The target is a Bacteroidota protein containing an NADH:ubiquinone oxidoreductase intermediate-associated protein 30 domain, and the sequence here may be just one domain of it.

Target sequence: MVLFHSQNNSNLSQWQVLNDVVMGGRSQANFGVNNQGFAEFSGHVSLENNGGFSSVKYPLSPIDITNFNKLVIKIKGDNKRYQLRLKTNKLDAHSYITYFETSGLWQELEFLFADFYPTYRGRRLELPNFPGEQMEELGFMIANKKAQDFKLEIAQIRLL

Starting binder, an 87-residue minibinder: MSQKDLIKLWKLVDKLGNLQFKVAVEKGFSDPSQAPPKEVNEIYKAIKEKDTKKVEKLIKKYNKGHPKKMKEQMEVAKEIFEIRKKE

Backbone model:
């Protein structure tokens, strides 16, 4: 099942940038279509004012994912580490995350739902991993404890 | 619920979480091994259950000594309930 496909342009306005500015930070980011027709999450992470992250999130109507085991992404990064983030329910305090490395080349990466672990405000929780039953949000975050420019191109996100 | 309402609901939930986290830090929540404050989880559970009276009681309890953050959280919770009437 395809959740997002950048060249169709149908769901770009649904993506919402959320930076550390909400906590007083100074990180900046954009999300939009680049000159090559791909969705692009790009900007600058600043450590100023106890900041250090930038994120983009894709709110979803509830999706039953019980017949799927994996999230699959087709992306092109910049040799930096990113988080892939999920929520079961949009009203949960915590998210489920996994890290992935990027190379500056197009990659197709697979993530088992069972490998996403719960976090709250940057802290891993002692709770079960992502149940793999329902999804109401997915997103990307860059938070590597350093100031850096970043660029992540996103061609497709699907369930498998 | 419309896509515009879903995005608005998502932003309100995020705003509520940020306000509650600022209070958690002032209460000494800084240990990376800790689960979210129990009181925060209780507020989110009551919001999911649409129990407006319980949400009000829990927000008042959690934000004792933080009247500005308490008022902001009450306003955000009210907006969340208004959007959720469209579910």
């Amino acid at each position: 099942m395809v959740l997002f496909h950048s060249q169709n342009n149908s769901n770009l306005s649904q993506w919402q940038v959320l930076n550390d500015v909400v906590m007083g930070g100074r990180s900046q980011a954009n999300f939009g279509v680049n000159n090559q027709g791909f969705a692009e999450f790009s900007g600058h992470v600043s450590l100023e004012n106890n900041g250090g992250f930038s994120s983009v999130k894709y709110p979803l109507s509830p999706i039953d994912i019980t017949n799927f085991n994996k999230l699959v992404i087709k992306i092109k990064g910049d040799n930096k580490r990113y988080q892939l983030r999920l929520k079961t329910n949009k009203l949960d305090a915590h998210s489920y995350i996994t890290y992935f490395e990027t190379s500056g080349l197009w990659q197709e990466l697979e993530f088992l739902f069972a490998d996403f672990y719960p976090t709250y405000r940057g802290r891993r929780l002692e709770l079960p991993n992502f149940p793999g039953e329902q999804m109401e949000e997915l997103g990307f975050m860059i938070a590597n404890k350093k100031a850096q420019d970043f660029k992540l191109e996103i061609a497709q996100i699907r369930l498998l | 619920m419309s896509q515009k309402d879903l995005i608005k609901l998502w932003k309100l939930v995020d705003k509520l979480g940020n306000l509650q986290f600022k209070v958690a830090v002032e209460k000494g929540f800084s240990d990376p091994s800790q689960a979210p404050p129990k009181e925060v989880n209780e507020i989110y559970k009551a919001i999911k259950e649409k129990d407006t009276k319980k949400v009000e009681k829990l927000i008042k309890k959690y934000n004792k000594g933080h009247p500005k953050k308490m008022k902001e959280q009450m306003e955000v919770a009210k907006e969340i309930f208004e959007i959720r009437k469209k579910e």

The site spans target strand residues such as Q16, K57, P59 and E137, helical V22 and M23, and loops around K90–H94 and Y120–L125. All structures and outcomes here are computed, not measured. Each candidate mutates the running best binder and is compared with it.

Binder Q3, in helix 1, rests against target Q14. Does Q3->Y damage the interface? No, binding likely holds, and the running best is unchanged. Tyrosine keeps that contact and hydrogen-bonds to the backbone of target P59, apparently to little benefit.

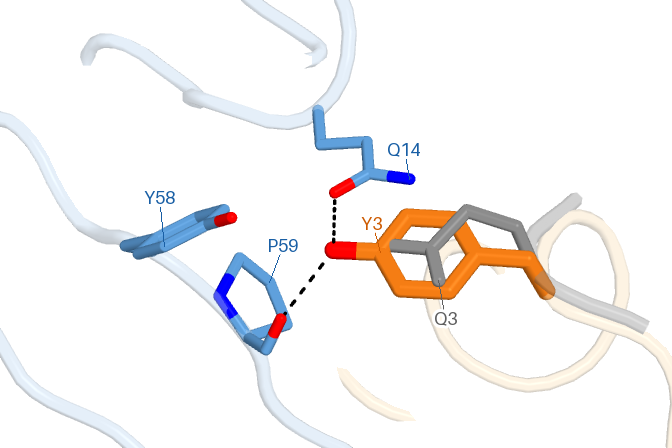
Q3->Y near target Q14, Y58 and P59, with the old side chain gray, the new one orange and target residues blue. The close-ups each come from a single predicted structure, whose polar contacts are dashed; the description keeps to bonds found in a majority of the models.

Binder Y44, in helix 2, lies against target L91 and A93. With Y44->H, would the binder hold on more firmly? Yes, it is predicted to, and this becomes the running best. Histidine still meets A93 and hydrogen-bonds to the L91 backbone, so its smaller, polar ring may suit this loop better.

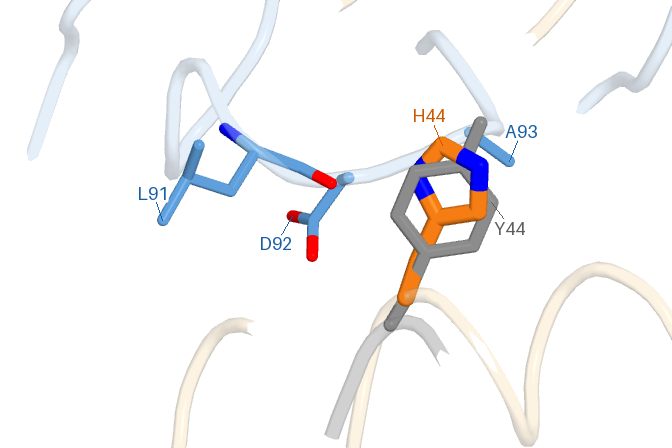
Y44->H beside target L91, D92 and A93.

Binder W10, in helix 1, covers target Q16, K57 and P59 and hydrogen-bonds to E137. Binder K48, in helix 2, meets target N89 and L91 and forms a salt bridge with D92. Is W10->Y + K48->E worth it? Probably not; binding is predicted to fall sharply, and the pair is dropped. No reliable bound arrangement emerges. Glutamate may repel D92, but either mutation could be responsible.

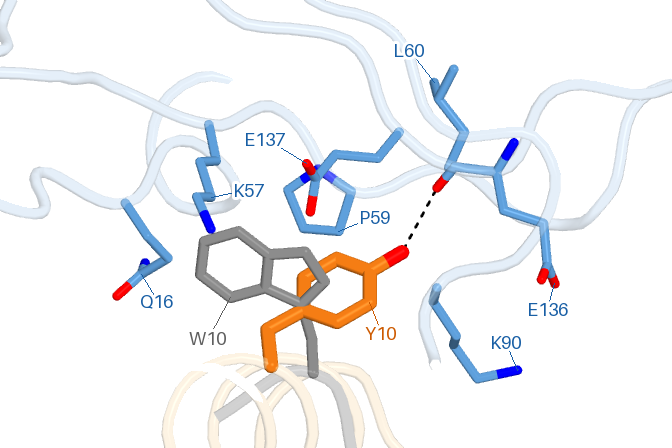
W10->Y among target residues including Q16, K57, P59 and E137.

Binder L6, in helix 1, nestles against target P59, L60 and K90. Does L6->K harm the interface? Yes, binding likely suffers badly, so leucine stays. The model cannot place the binder with confidence, plausibly because a positive charge fits poorly in a greasy patch beside another lysine.

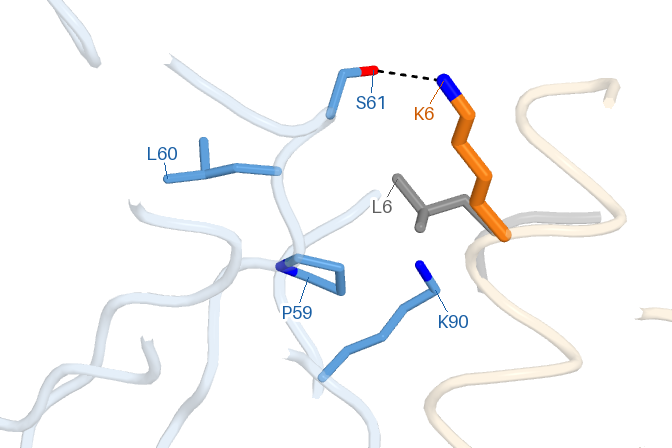
L6->K near target P59, L60, S61 and K90.

Binder G17, in helix 1, makes a backbone hydrogen bond to target R121, while binder loop residue S33 grazes target R123. Would G17->A + S33->T tighten the grip? No, a looser hold is predicted, and neither is kept. Alanine only brushes R121, and threonine skims target Y120–R123. The added methyl at 17 may obstruct the hydrogen bond, though the two effects cannot be separated.

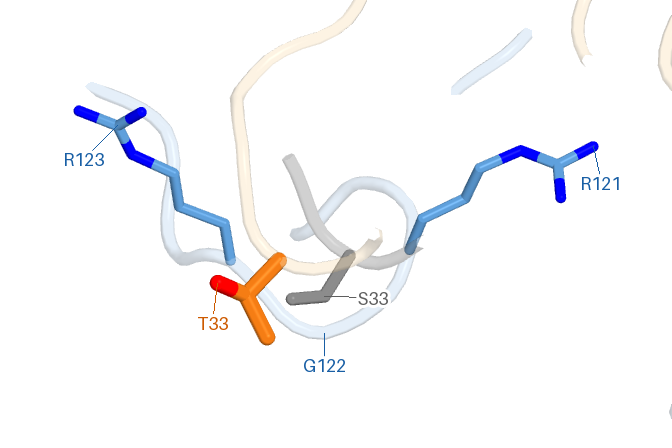
S33->T beside target R121, G122 and R123.

Binder E87, the last residue, forms a salt bridge with target K90. Is E87->A worth making? Probably not; predicted binding falls, and glutamate stays. Alanine finds no lasting contact, and losing a negative charge near K90 may be the cost.

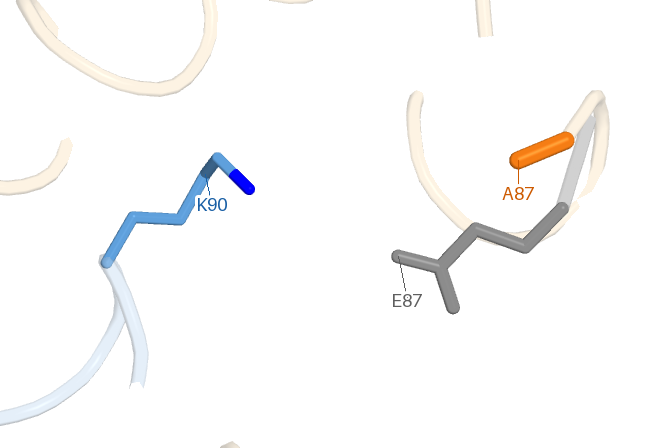
E87->A near target K90.

Binder S33 has only its glancing contact with target R123. Does S33->G damage the interface? No, binding likely holds, leaving the running best as it is. Glycine grazes R123 too. The bridge from binder E87 to target K90 disappears here without a penalty, so it may not be essential.

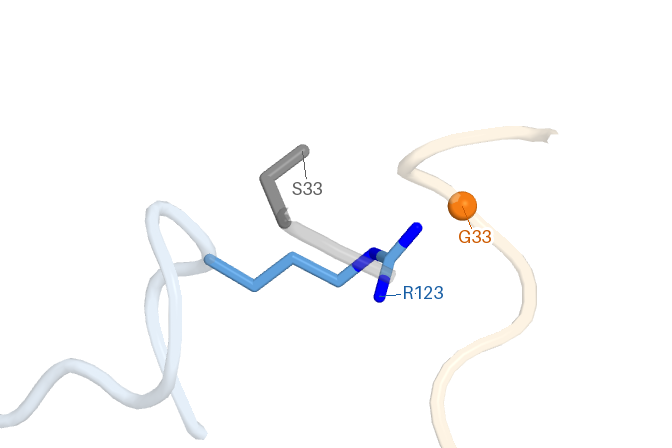
S33->G near target R123, with the old binder overlaid on the new pose.

Binder K22, in helix 1, just reaches target V22. With K22->E, would the binder hold more firmly? No, less firmly by prediction, so lysine remains. Glutamate has no stable partner, and binder E87 again loses its bridge. These contacts do not clearly explain the decline.

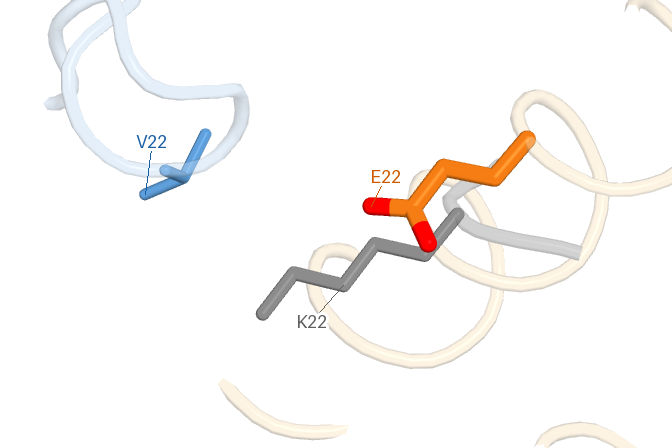
K22->E near target V22.

Binder N41, in helix 2, brushes target A93 and H94, and binder H44 hydrogen-bonds to the target L91 backbone. Is N41->H + H44->Y worth it? Probably, yes. A gain in binding is predicted, making this the running best. H41 also reaches lightly toward target Y120 and L125, while Y44 gives up the hydrogen bond and lies along target L91–A93. Binder F29 gains contact with target Y120 and a backbone hydrogen bond to R123. Better seating across both target loops may explain the gain.

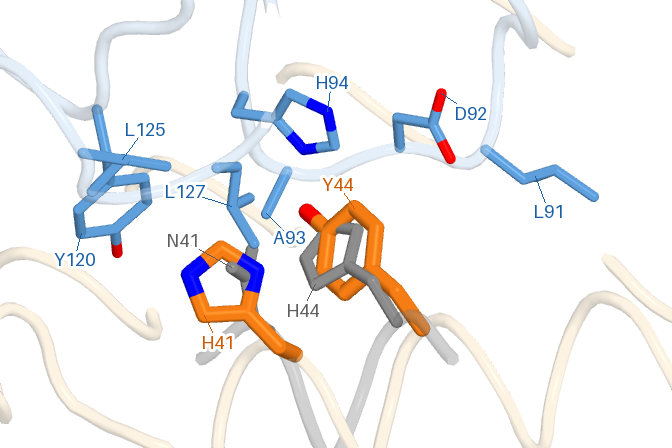
N41->H + H44->Y near target L91–H94, Y120, L125 and L127.

Binder loop residue D31 makes a backbone hydrogen bond to target R123. Does D31->W hurt the interface? Yes, binding likely suffers greatly, and aspartate stays. Tryptophan lies across target R121–R123, but binder positions 29 and 31 lose their hydrogen bonds to R123, while binder P32 gains one. The bulky ring may shift the loop, and it removes a negative charge near the arginines.

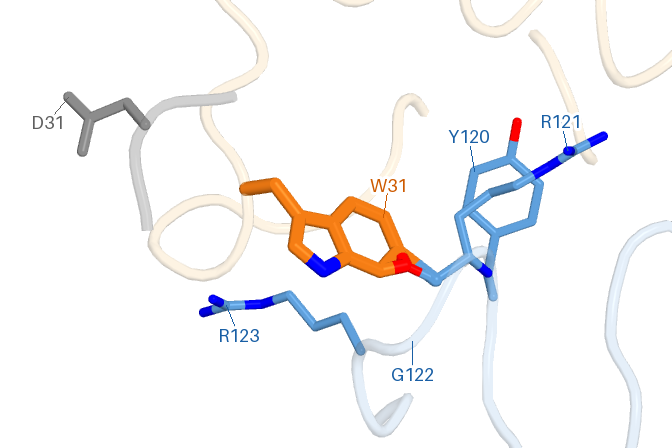
D31->W beside target Y120–R123, with the old binder overlaid on the new pose.

Binder Y44 now lies along target L91, D92 and A93. Would Y44->H give a firmer hold with H41 present? Yes, a firmer hold is predicted, and this becomes the running best. The hydrogen bond to the L91 backbone returns, and binder H41 settles against target H94. Histidine beats tyrosine at 44 in both settings, which suggests that N41->H supplied the gain in the earlier pair.

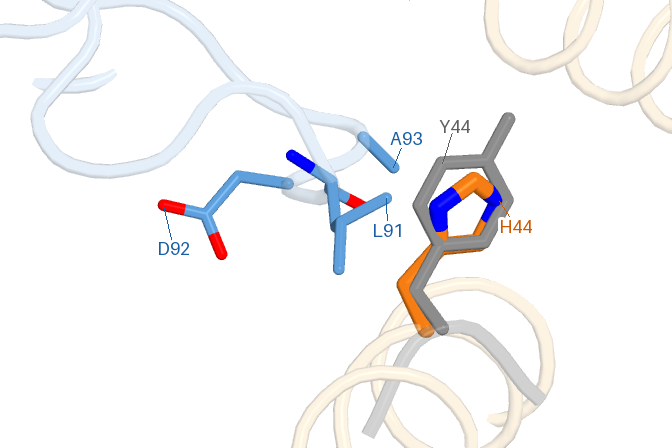
Y44->H next to target L91, D92 and A93.

Binder K22 grazes target V22, and binder loop residue P36 sits against target L125. Is K22->L + P36->L worthwhile? Probably not; a steep fall in binding is predicted, and both are discarded. L22 finds no lasting partner, L36 meets target Y120 instead, and binder F29 loses target Y120 and R121. Proline may help shape the loop, but neither mutation is isolated.

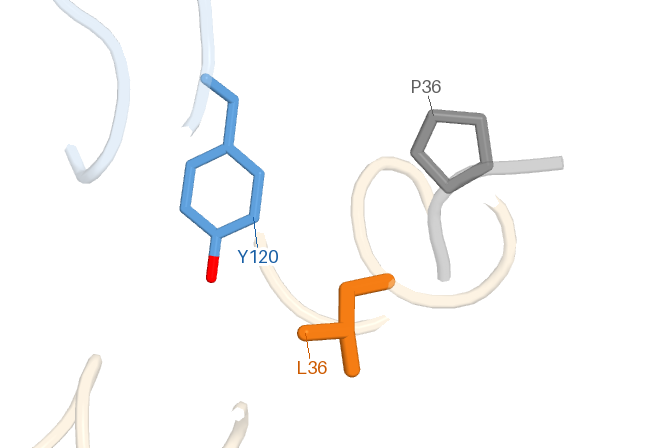
P36->L near target Y120, with the old binder overlaid on the new pose.

Binder S33 now has no persistent target contact, while binder I47, in helix 2, presses on target L91. Does S33->K + I47->L damage the interface? No, it likely benefits binding, and the pair joins the running best. K33 has no regular partner either, and L47 only brushes L91. The contacts do not explain the gain, and neither mutation can take sole credit.

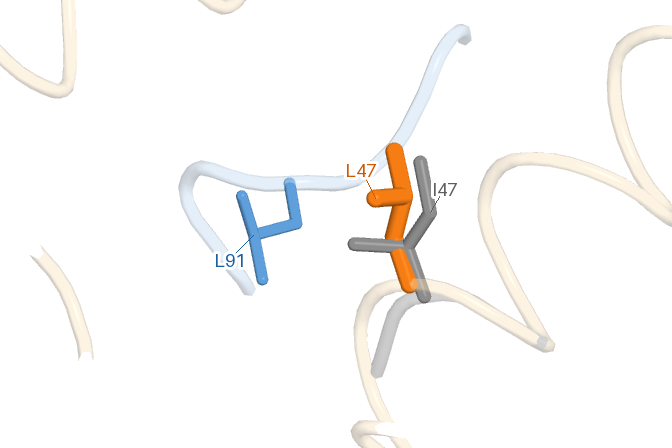
I47->L beside target L91.

Binder W10 spans target Q16, L18, K57 and P59 and hydrogen-bonds to E137. With W10->H, would the hold be firmer? No, about as firm as before in the prediction, so tryptophan stays. Histidine meets target P59 and K90 and keeps the E137 bond, while binder K11 gains a hydrogen bond to target Q16. A ring NH, which both residues offer, may matter more than size.

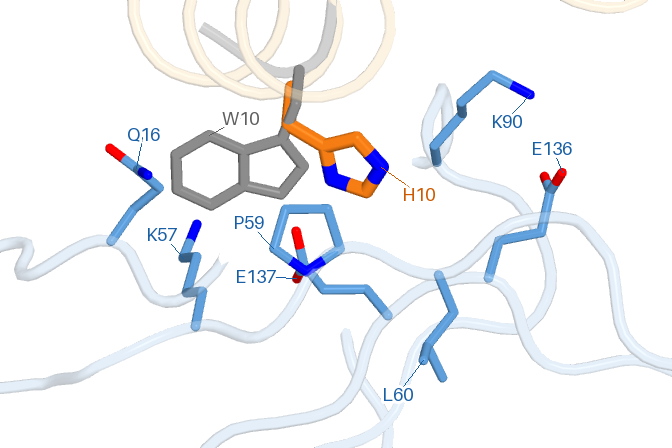
W10->H among target residues including K57, P59, K90 and E137.

Binder P36 rests on target L125, and binder E87 now only grazes target K90. Is P36->Y + E87->L worth it? Probably not; predicted binding drops heavily, and the pair is set aside. No dependable complex is modelled. A reshaped loop, a lost charge or both could be responsible.

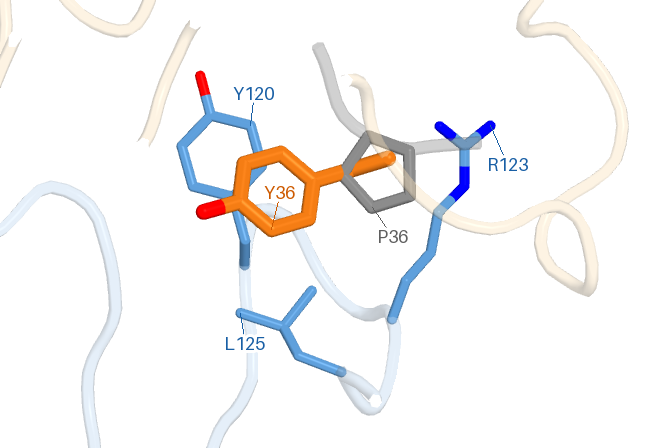
P36->Y near target Y120, R123 and L125.

Binder R84, in helix 4, leans on target L91, with binder E87 still brushing target K90. Does R84->K + E87->T weaken the interface? Yes, binding likely suffers, so neither is kept. K84 still meets L91, while T87 makes no lasting contact. This fits a preference for glutamate at 87, though lysine may share the blame.

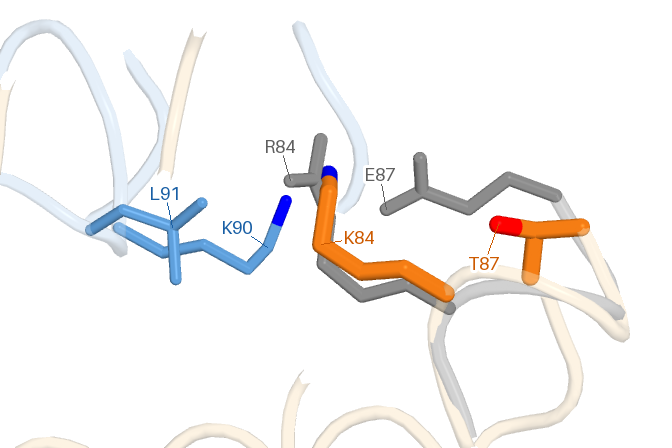
R84->K + E87->T near target K90 and L91.

Binder loop residue F29 lies against target Y120, R121 and R123, with a backbone hydrogen bond to R123. Would F29->W hold the target more firmly? No, the predicted hold is about the same, and phenylalanine stays. Tryptophan keeps these contacts, and binder S30 adds a backbone bond to R123. Either aromatic ring seems sufficient.

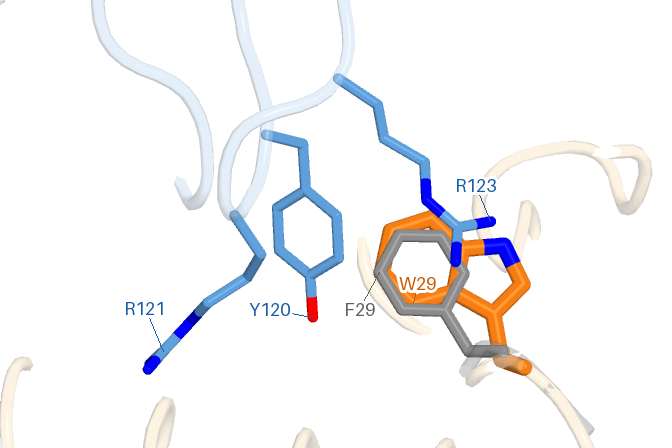
F29->W beside target Y120, R121 and R123.

Binder I7, in helix 1, touches target Q14 and P59. Is I7->Y worth making? Probably not; binding is predicted to fall, so isoleucine stays. Tyrosine keeps only P59. Binder D14 gains a salt bridge with target K57, but both it and binder W10 lose target L18, suggesting that the larger ring shifts the helix.

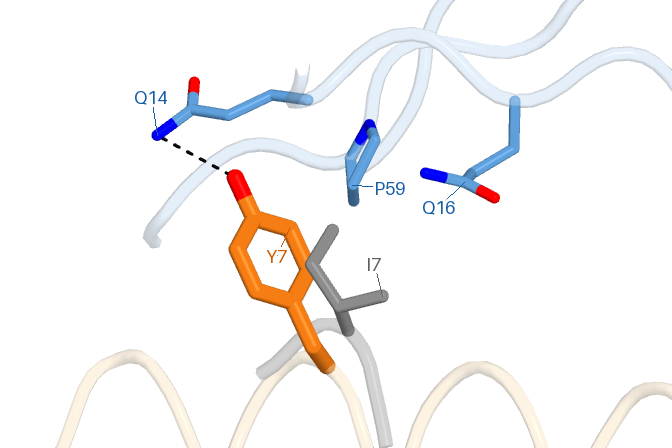
I7->Y near target Q14, Q16 and P59.

The best design overall carries S33->K + N41->H + Y44->H + I47->L. It is predicted to bind far better than the starting binder, with a confidently modelled interface.

Final sequence: MSQKDLIKLWKLVDKLGNLQFKVAVEKGFSDPKQAPPKEVHEIHKALKEKDTKKVEKLIKKYNKGHPKKMKEQMEVAKEIFEIRKKE

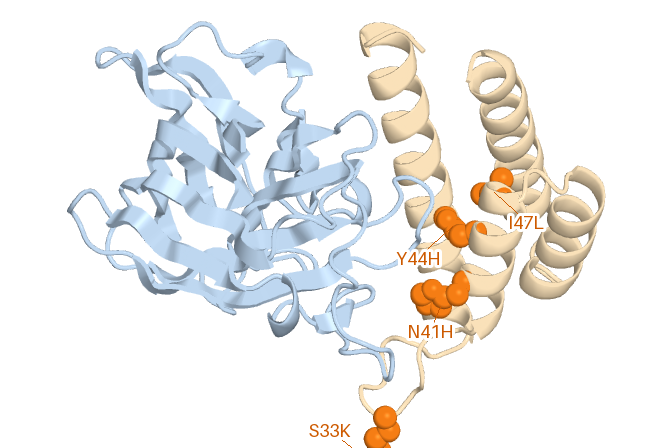
The final complex, with the target pale blue, the binder pale orange and side chains that differ from the start as orange spheres.

Against the target's patch around P59, the predictions favor aliphatic side chains at binder positions 6 and 7, and tryptophan or histidine at 10 to hydrogen-bond with target E137. Along the target's K90–H94 loop, they favor histidines at binder 41 and 44, the latter bonding to the target L91 backbone. The best design also keeps binder K48 paired with target D92 and binder R84 against target L91. At the target's Y120–L125 loop, they favor an aromatic ring at binder 29 and preserved backbone hydrogen bonds from binder G17 and D31 to target R121 and R123, respectively.

The predictions disfavor lysine at binder 6, tyrosine at 7, tryptophan at 31, glutamate at 22 and replacing the glutamate at 87. Changes to binder G17, P36, K48 and R84 also warrant caution, although each fares poorly only in combination and is never tested alone.